The target is a phage protein from Eubacteriales, possibly a single domain of it: MNEFAKMIYEQWSKDNDDRNVYFQKGKELHEELQEILSYKLSEKVYMEFCESCLEVEENAFIDGFAYACKCISNGKIEFGGADHE

The starting antibody Fv, with VH and VL each numbered sequentially: VH: QVQLLESGGGLVQPGRSLRLSCAASGFTLRNYEMHWVRQPPGKGLEWVSGSYQYDRTTVYADSVKGRFTISRDSAKNSLHLQMNSLRVEDTALYYCAKAEYIPSPDGDDITLKVIWGQGTMVTVSS VL: AIRMTQSPSSLSASVGDRVTITCRASQSIGEYLNWYQQKPGKAPNLLIYAADYLESGVPSRFSGSGSGTDFTLTISSLQPEDFATYYCQQNKDDAYTFGGGTKVEIK

Folding the sequences together gives this model.
């Protein structure tokens, strides 16, 4: 499940790389950091923030995928299987 | 090995359109700042457009705003520049460039690395 | 957009000379200034970033200074391989504007 979900996440991420609406607050943060921090600290903090956002995105996607699969299984609906209630 | 390979240049008449491509290898395009920079023959560098990671901000030089569109194709791992309503002054060698911030070994600093392609020539002439 | 004014537009110098190139931004850009070197027929190469940090492999005769609006690139002792065109570039905002360039020629 976990490795399959990662494969789906990677393909979904490639297919939906224009999801910038989810990152408007991050861009506002970058602009604020540039005004109050040194160059190197501002860019380091922002880079680490972006990496953290990617980690959260991937983990949330994988957990959500697994949760949806559990809900489908518990609802006794099979996609391509023979299991019946 | 990180590489950028531009293509799609050529000779076109004013008012026509051209689509440039920049194929990226050795890295995933999605994760980096990407830019188009042009250089008219015998003249200086002119930044044309940028596309930024995560916030998907696209920015254009005033001279091309409304006529050029930068975009990414994640399936092909490529950057594109759609150039409409071309003018003689758009004649230039067009470079694709990748900008990346890398942490320094001591962890307190970052370094900037910029990788350029070889360029693709666009000539706008009657 | 932030405008970058670079001077001189060209200069002639001899091997061993100290060369100074200046760049001025139309508004404060902090330390967000890069310097590039370009030789004929080649793509530009980054020399200096963050106003005064040398890129890996760049000789120590190159140095950068400045902050805010006024910036300087210095070559302490010009070598034959340094005859090239030099560009400053701001990267404070999303529009990464270049200066007009300085062509350094052999006298």
């Amino acid at each position: 499940m976990n490795e399959f979900a990662k494969m789906i996440y990677e393909q979904w991420s490639k297919d939906n790389d224009d999801r910038n609406v989810y990152f408007q607050k991050g861009k506002e943060l970058h602009e604020e950091l540039q005004e109050i921090l040194s160059y190197k600290l501002s860019e380091k903090v922002y880079m680490e923030f972006c990496e953290s956002c990617l980690e959260v995105e991937e983990n949330a996607f994988i957990d959500g995928f697994a949760y949806a699969c559990k809900c489908i299984s518990n609802g006794k609906i099979e996609f391509g299987g023979a299991d019946h209630e | 090995q990180v590489q950028l390979l531009e293509s799609g240049g050529g000779l076109v008449q004013p008012g026509r359109s051209l689509r440039l491509s920049c194929a990226a290898s050795g890295f995933t395009l999605r994760n980096y700042e990407m830019h188009w920079v042009r250089q008219p023959p015998g003249k200086g560098l002119e930044w044309v457009s940028g596309s930024y990671q995560y916030d998907r901000t696209t920015v254009y030089a005033d001279s091309v705003k409304g006529r050029f569109t930068i975009s990414r194709d994640s399936a092909k791992n490529s950057l594109h520049l759609q150039m409409n309503s071309l003018r003689v002054e758009d004649t230039a060698l067009y470079y694709c460039a990748k900008a990346e911030y890398i942490p320094s070994p001591d962890g307190d600093d970052i370094t900037l690395k910029v990788i350029w392609g070889q360029g693709t020539m666009v000539t706008v002439s009657s | 957009a932030i405008r970058m004014t670079q001077s001189p537009s060209s200069l002639s110098a001899s091997v061993g000379d100290r060369v100074t190139i200046t760049c001025r931004a139309s508004q404060s850009i902090g330390e967000y200034l890069n310097w590039y070197q370009q030789k004929p027929g080649k793509a530009p190469n980054l020399l200096i970033y963050a106003a005064d940090y040398l890129e890996s492999g760049v000789p120590s005769r190159f140095s950068g200074s400045g902050s805010g609006t006024d910036f300087t690139l210095t070559i302490s002792s010009l070598q034959p391989e340094d005859f090239a065109t030099y560009y400053c570039q701001q990267n404070k905002d999303d529009a990464y504007t270049f200066g007009g360039g300085t062509k350094v020629e052999i006298k």

Every structure here is computed, and every gain, loss or tie in binding is an estimate rather than a measurement.

Does VH D55K enhance predicted affinity over the starting design?

Result: No, it is comparable. Neither the starting design nor this CDR-H2 charge reversal settles into a reliable position on the target, so there are no contacts to compare. The starting design remains the template, the best design so far and the base for the next round.

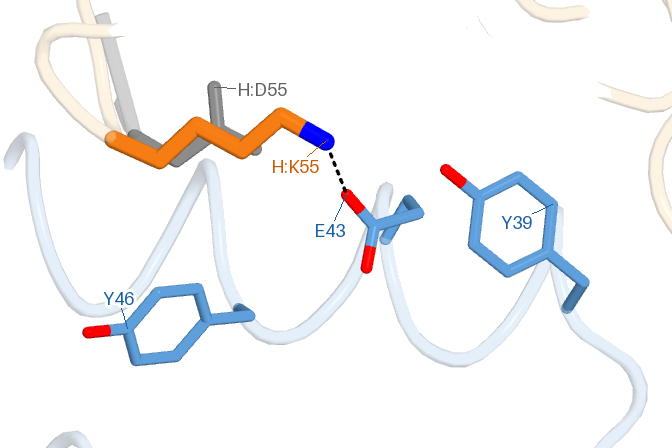
VH D55K near the target's Tyr39, Glu43 and Tyr46, with the old binder laid onto the new pose, the old side chain in gray, the new one in orange and target residues in blue. Throughout, dashed lines are the polar contacts of just the one model drawn; a bond that most other predictions lack is treated as absent in the text.

What is the verdict on VH I110F/VL A50R: tighter, looser or the same?

Result: Looser, by prediction. The pair adds an aromatic ring to CDR-H3 and a long, positive side chain to CDR-L2. The binding mode is still uncertain, so contacts cannot explain the decline, and neither substitution can be singled out. Both are dropped.

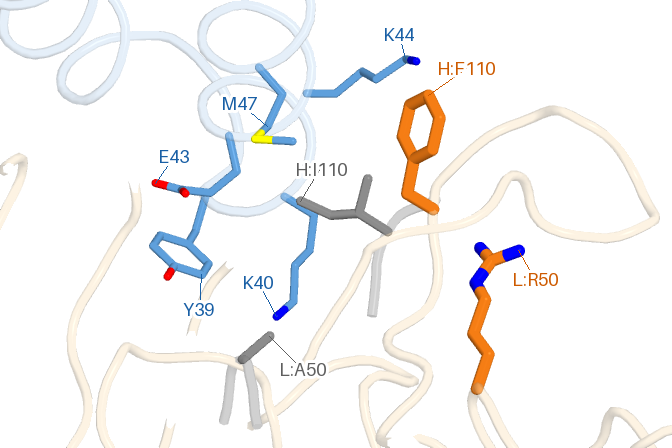
VH I110F/VL A50R with the target's Tyr39, Lys40, Glu43, Lys44 and Met47.

Suppose we swap in VH D108F. Is that an upgrade?

Result: No, a computed downgrade. CDR-H3 trades a small acid for a large hydrophobic ring. With no dependable placement before or after, the cause stays open, and the template keeps VH Asp108.

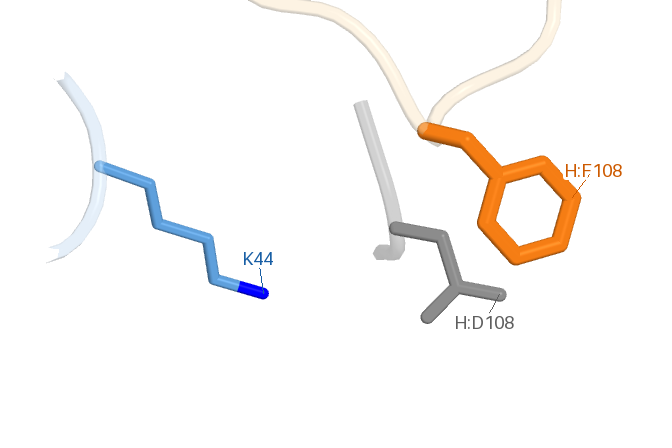
VH D108F with the target's Lys44.

Is VH P103L expected to bind more strongly than the template?

Result: Yes, predicted affinity is enhanced. A credible pose now appears, with VH Leu103 in CDR-H3 resting against Lys44 and Met47 on a target helix. Leucine suits methionine and the hydrocarbon stem of lysine. Removing proline also relaxes a backbone constraint, which may let the loop fit the helix. This variant becomes the template.

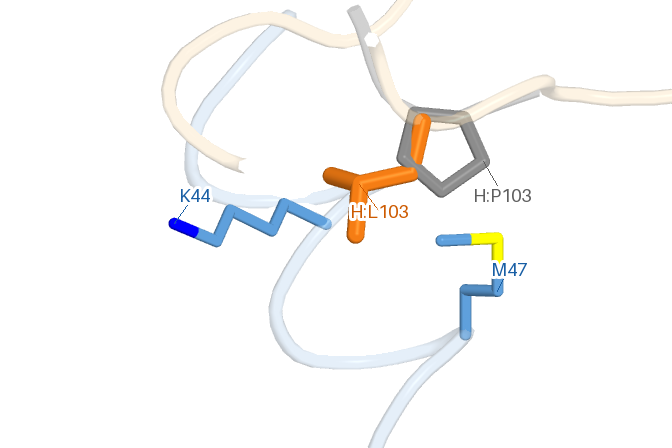
VH P103L with the target's Lys44 and Met47.

Tighter, looser or unchanged: where does VH D109Y land?

Result: Much looser in the prediction. In the template, VH Asp109 of CDR-H3 lies against the target's Lys40 and forms a salt bridge with it. Tyrosine cannot supply the negative charge, and the variant has no well-defined pose. That charge pair probably helps anchor the loop, so the aspartate stays.

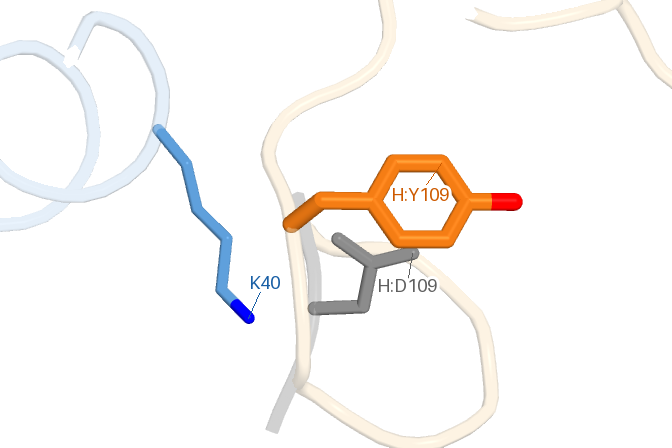
VH D109Y with the target's Lys40.

Would VL Y32R be a step up for binding?

Result: No, a large predicted step down. VL Tyr32 in CDR-L1 nestles among the target's Gln34, Tyr39 and Glu43, and hydrogen-bonds to Glu43. Arginine might look like a good partner for that glutamate, yet the model can no longer place the antibody reliably. The site seems to need the broad, rigid ring, which the template retains.

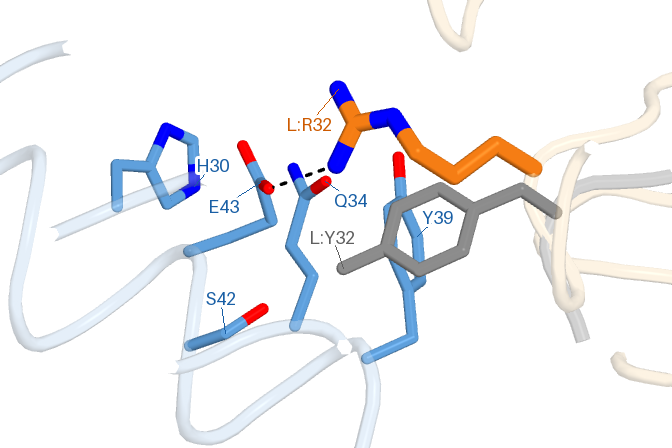
VL Y32R with the target's His30, Gln34, Tyr39, Ser42 and Glu43.

Does VH Y101I/VL E31I improve on the template's affinity?

Result: No, computed affinity is sharply diminished. VH Tyr101 in CDR-H3 touches the target's Tyr39 and Glu43 and hydrogen-bonds to Tyr39, while VL Glu31 in CDR-L1 leans on the same target tyrosine. With isoleucine at both positions, the pose becomes uncertain. Disturbing two neighbors of Tyr39 at once may be too much, though their shares of the loss are unknown. Neither is kept.

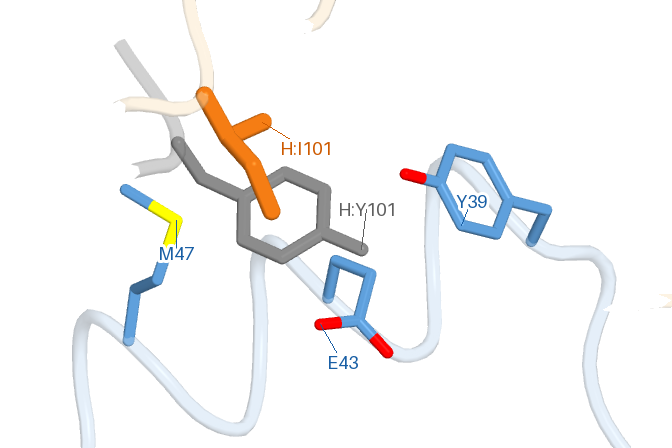
VH Y101I with the target's Tyr39, Glu43 and Met47.

What is the call on VH Y54R: tighter, looser or level?

Result: Tighter, as modelled. VH Tyr54 in CDR-H2 sat against the target's Phe23, Cys50 and Leu54. Arginine stays beside Cys50, lies along Tyr46 and reaches Glu43 to form a salt bridge.

Its neighbors adjust too. VH Asp55 gains a hydrogen bond to the target's Tyr46. VH Arg56 gives up packing against Asn20 but gains a salt bridge to Asp17 and a backbone hydrogen bond to Arg19, both in a target loop. VH Tyr101, meanwhile, lets go of Tyr39. The benefit plausibly comes from the new charge pair together with this reseating of CDR-H2, and VH Arg54 joins the template.

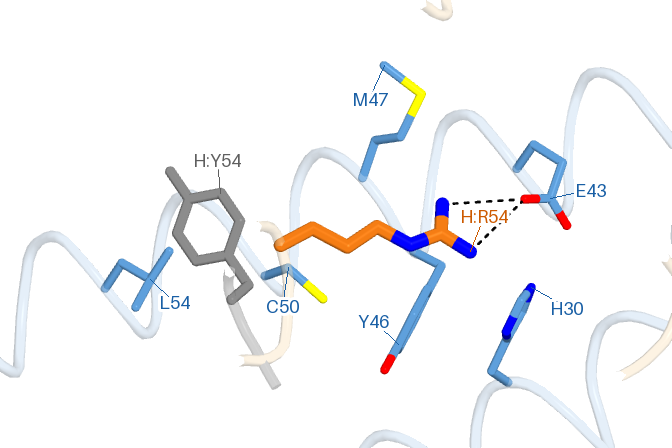
VH Y54R with the target's His30, Glu43, Tyr46, Met47, Cys50 and Leu54, the old binder laid onto the new pose.

Say we introduce VH R30S/VL K92D. Does binding benefit?

Result: No, it is predicted to suffer. VH Arg30 in CDR-H1 hydrogen-bonds to the target's Ser13, whereas serine makes no lasting contact. VL Lys92 in CDR-L3 forms a salt bridge with the target's Glu35 and holds Gln34 through packing and a backbone hydrogen bond. Aspartate only grazes Gln34 and has the wrong charge for Glu35.

Elsewhere, VL Tyr53 loses a hydrogen bond to the target's Lys40, and VH Ile110 replaces VH Tyr101 against Met47. The charge reversal is a reasonable suspect, but it is not tested alone. The template is unchanged.

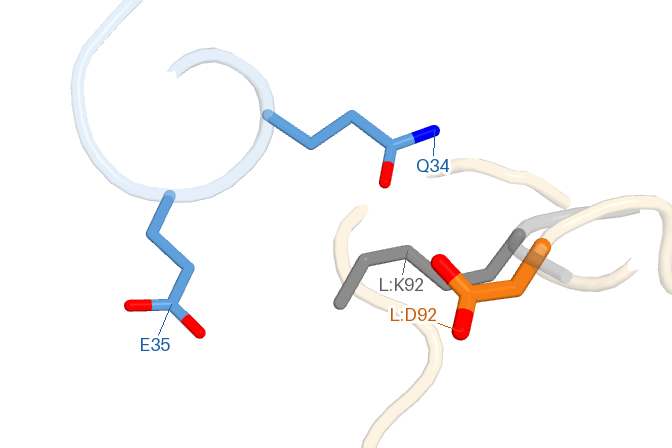
VL K92D with the target's Gln34 and Glu35.

Does the VH D55Q variant show enhanced affinity?

Result: No, predicted affinity falls steeply. VH Asp55 sits against the target's Phe23 and Lys27 and hydrogen-bonds to Tyr46. The longer, neutral glutamine keeps only Phe23. Next door, VH Arg54 leaves the target's Glu43 and Tyr46 and pairs with Glu51, while VH Arg56 loses its bridge to Asp17. The aspartate appears to hold this stretch of CDR-H2 in register, and it stays.

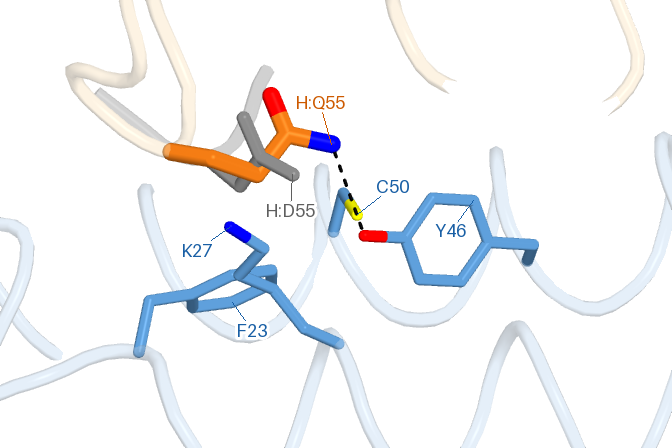
VH D55Q with the target's Phe23, Lys27, Tyr46 and Cys50.

And the verdict on VH D55R: tighter, looser or the same?

Result: Far looser, by computation. Arginine touches the target's Phe23 and Tyr46 but lacks the hydrogen bond to Tyr46, and it puts a positive charge where aspartate lay beside Lys27. VH Thr57 loses its hydrogen bond to that lysine, and VH Arg54 again switches from Glu43 to Glu51. Lysine at VH 55 made no difference in the first round, probably because there was no settled interface to disrupt. The template keeps the aspartate.

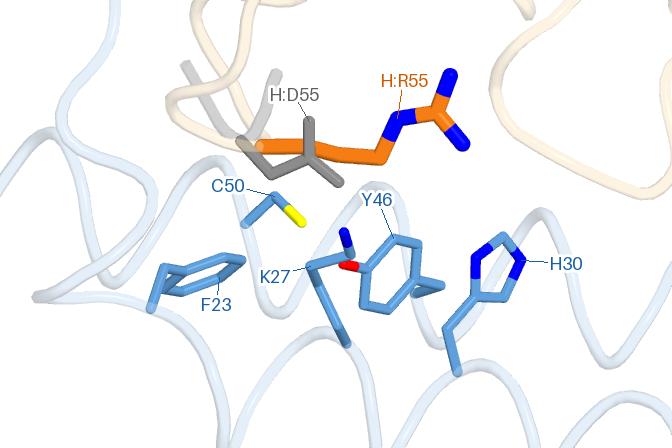
VH D55R with the target's Phe23, Lys27, His30, Tyr46 and Cys50.

Suppose we try VL G30V/D94E. Is that an upgrade?

Result: Yes, a predicted upgrade. VL Asp94 in CDR-L3 only skimmed the target's Lys27, and glutamate, one carbon longer, reaches it for a salt bridge. In CDR-L1, VL Val30 brushes the target's Gln34 and Glu35, where glycine had no consistent contact. VH Asp55 also settles against Tyr46. The salt bridge is the likeliest explanation, but the credit belongs to the pair, and both enter the template.

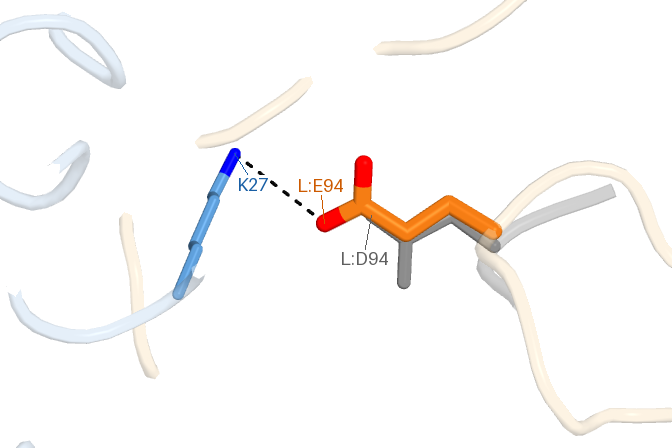
VL D94E with the target's Lys27.

Does reverting with VH R54Y raise affinity over the current template?

Result: No, modelled affinity is diminished. Tyrosine preserves the contacts with the target's Tyr46 and Cys50 but cannot form the salt bridge to Glu43. VH Tyr101 regains Tyr39 and Glu43, while VH Arg30 pulls away from Ser13, Asp17 and Arg19. Arginine has now beaten tyrosine in both directions, which suggests that its charge adds something packing alone does not. It stays.

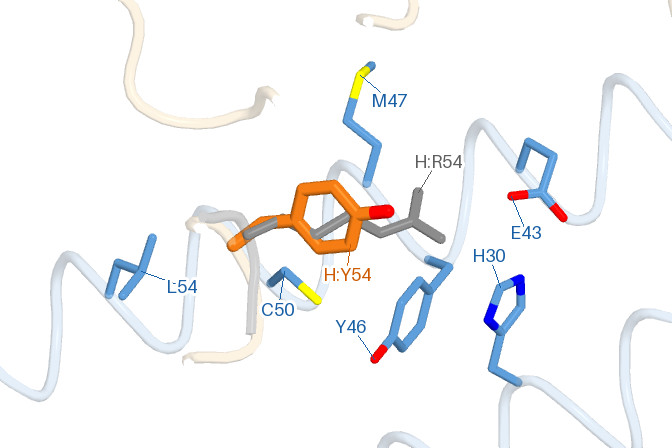
VH R54Y with the target's His30, Glu43, Tyr46, Met47, Cys50 and Leu54.

Does VH T111N come out tighter, looser or the same?

Result: About the same in the prediction. VH Thr111 in CDR-H3 has no persistent partner. Asparagine adds a hydrogen bond to the target's Lys40, and VH Leu103 picks up contact with Met47. A new bond to a lysine already paired with VH Asp109 may barely repay the water it displaces. The template keeps threonine.

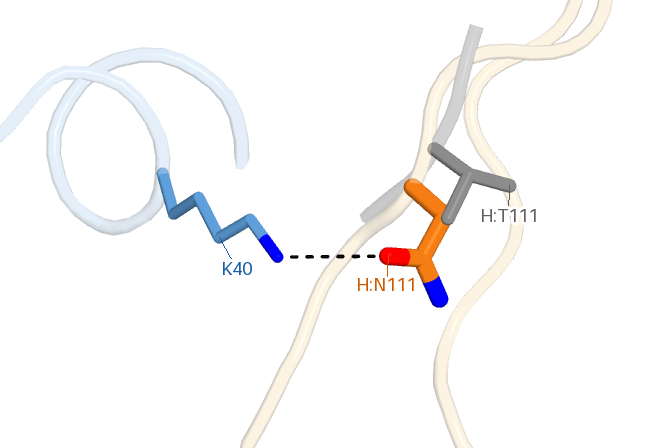
VH T111N with the target's Lys40.

If we put in VH L103D, is binding better off?

Result: No, the prediction is more of a wash. Like leucine, aspartate lies against the target's Lys44. It adds a salt bridge there but also comes close to the negative Glu48, so attraction and repulsion may cancel. That two such different residues do equally well hints that the earlier gain owed more to losing proline than to hydrophobic packing. Leucine is retained.

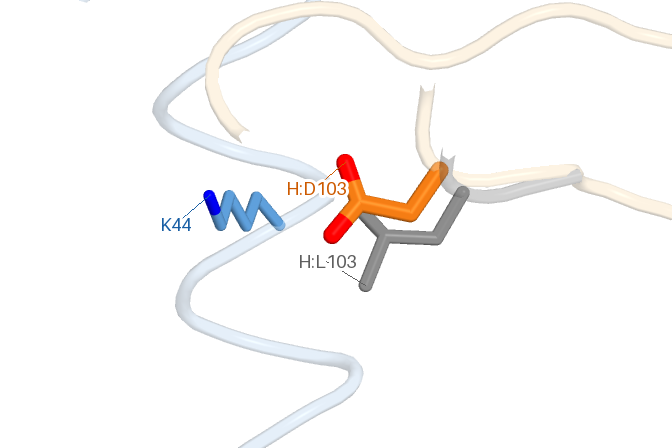
VH L103D with the target's Lys44.

Does VH Y101L enhance affinity over the template?

Result: No, computed affinity is comparable. By now VH Tyr101 just rests on the target's Met47, and leucine does the same while also touching Glu43. The ring seems dispensable in this pose. The earlier collapse with isoleucine involved a second substitution and a template in which this tyrosine still bonded to the target's Tyr39.

VH Arg30 also loses its contacts with the target's Ser13, Asp17 and Arg19 at no evident net cost, so they may matter little. The template does not change.

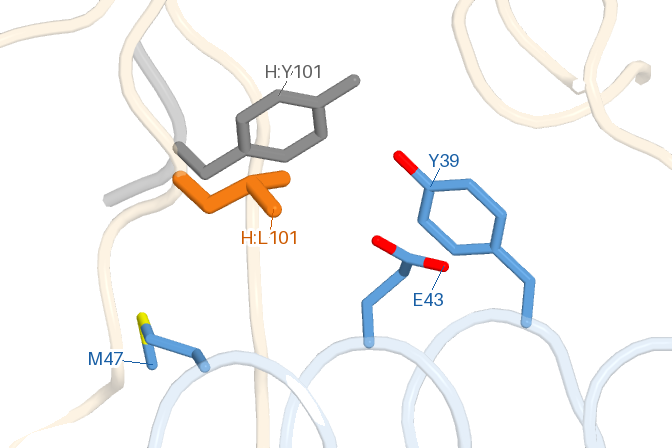
VH Y101L with the target's Tyr39, Glu43 and Met47.

What is the verdict on VH D55T: tighter, looser or the same?

Result: Looser, as predicted by the model. Threonine stays against the target's Phe23 and Lys27 but loses both the packing and the hydrogen bond with Tyr46. VH Arg30 disengages here too, though the previous round suggests that is tolerable. Glutamine, arginine and threonine all forfeit the bond to Tyr46 and the negative charge near Lys27, which points to aspartate's particular fit. It remains in place.

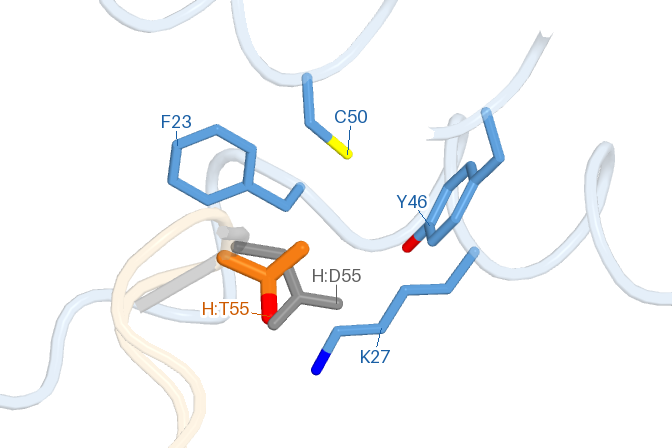
VH D55T with the target's Phe23, Lys27, Tyr46 and Cys50.

The best design overall carries VH Y54R/P103L and VL G30V/D94E. It is predicted to bind far better than the start, with moderate confidence in the modelled interface.

Its sequence is: VH: QVQLLESGGGLVQPGRSLRLSCAASGFTLRNYEMHWVRQPPGKGLEWVSGSYQRDRTTVYADSVKGRFTISRDSAKNSLHLQMNSLRVEDTALYYCAKAEYILSPDGDDITLKVIWGQGTMVTVSS VL: AIRMTQSPSSLSASVGDRVTITCRASQSIVEYLNWYQQKPGKAPNLLIYAADYLESGVPSRFSGSGSGTDFTLTISSLQPEDFATYYCQQNKDEAYTFGGGTKVEIK

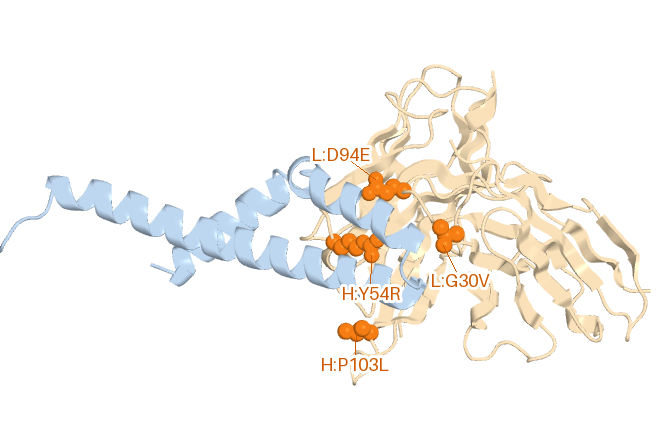
The whole final complex, with the target in pale blue, the binder in pale orange and the side chains that differ from the start as orange spheres.

For this target, the predictions favor well-placed complementary charges around a few packing contacts. In CDR-H2, they favor arginine at VH 54, reaching across the target's Tyr46 to Glu43, and aspartate at VH 55, bonded to Tyr46 beside Phe23 and Lys27. VH Arg56 and Thr58 extend the contact to the target's Asp18 to Asn20, although neither was varied.

In CDR-H3, they favor an acid at VH 109 for the target's Lys40, and either leucine or aspartate at VH 103 beside Lys44. Tyrosine or leucine serves at VH 101 against Met47. On the light chain, VL 32 suits a tyrosine among the target's Gln34, Tyr39 and Glu43. Lysine at VL 92 for Glu35 and glutamate at VL 94 for Lys27 also look useful, though the evidence comes from paired substitutions.

The predictions argue against proline at VH 103, against replacing VH Asp55 once the pose is established, and against giving up VH Arg54, VH Asp109 or VL Tyr32. They also show little reward for an extra polar bond to a target lysine that already has a partner or sits near an opposing charge.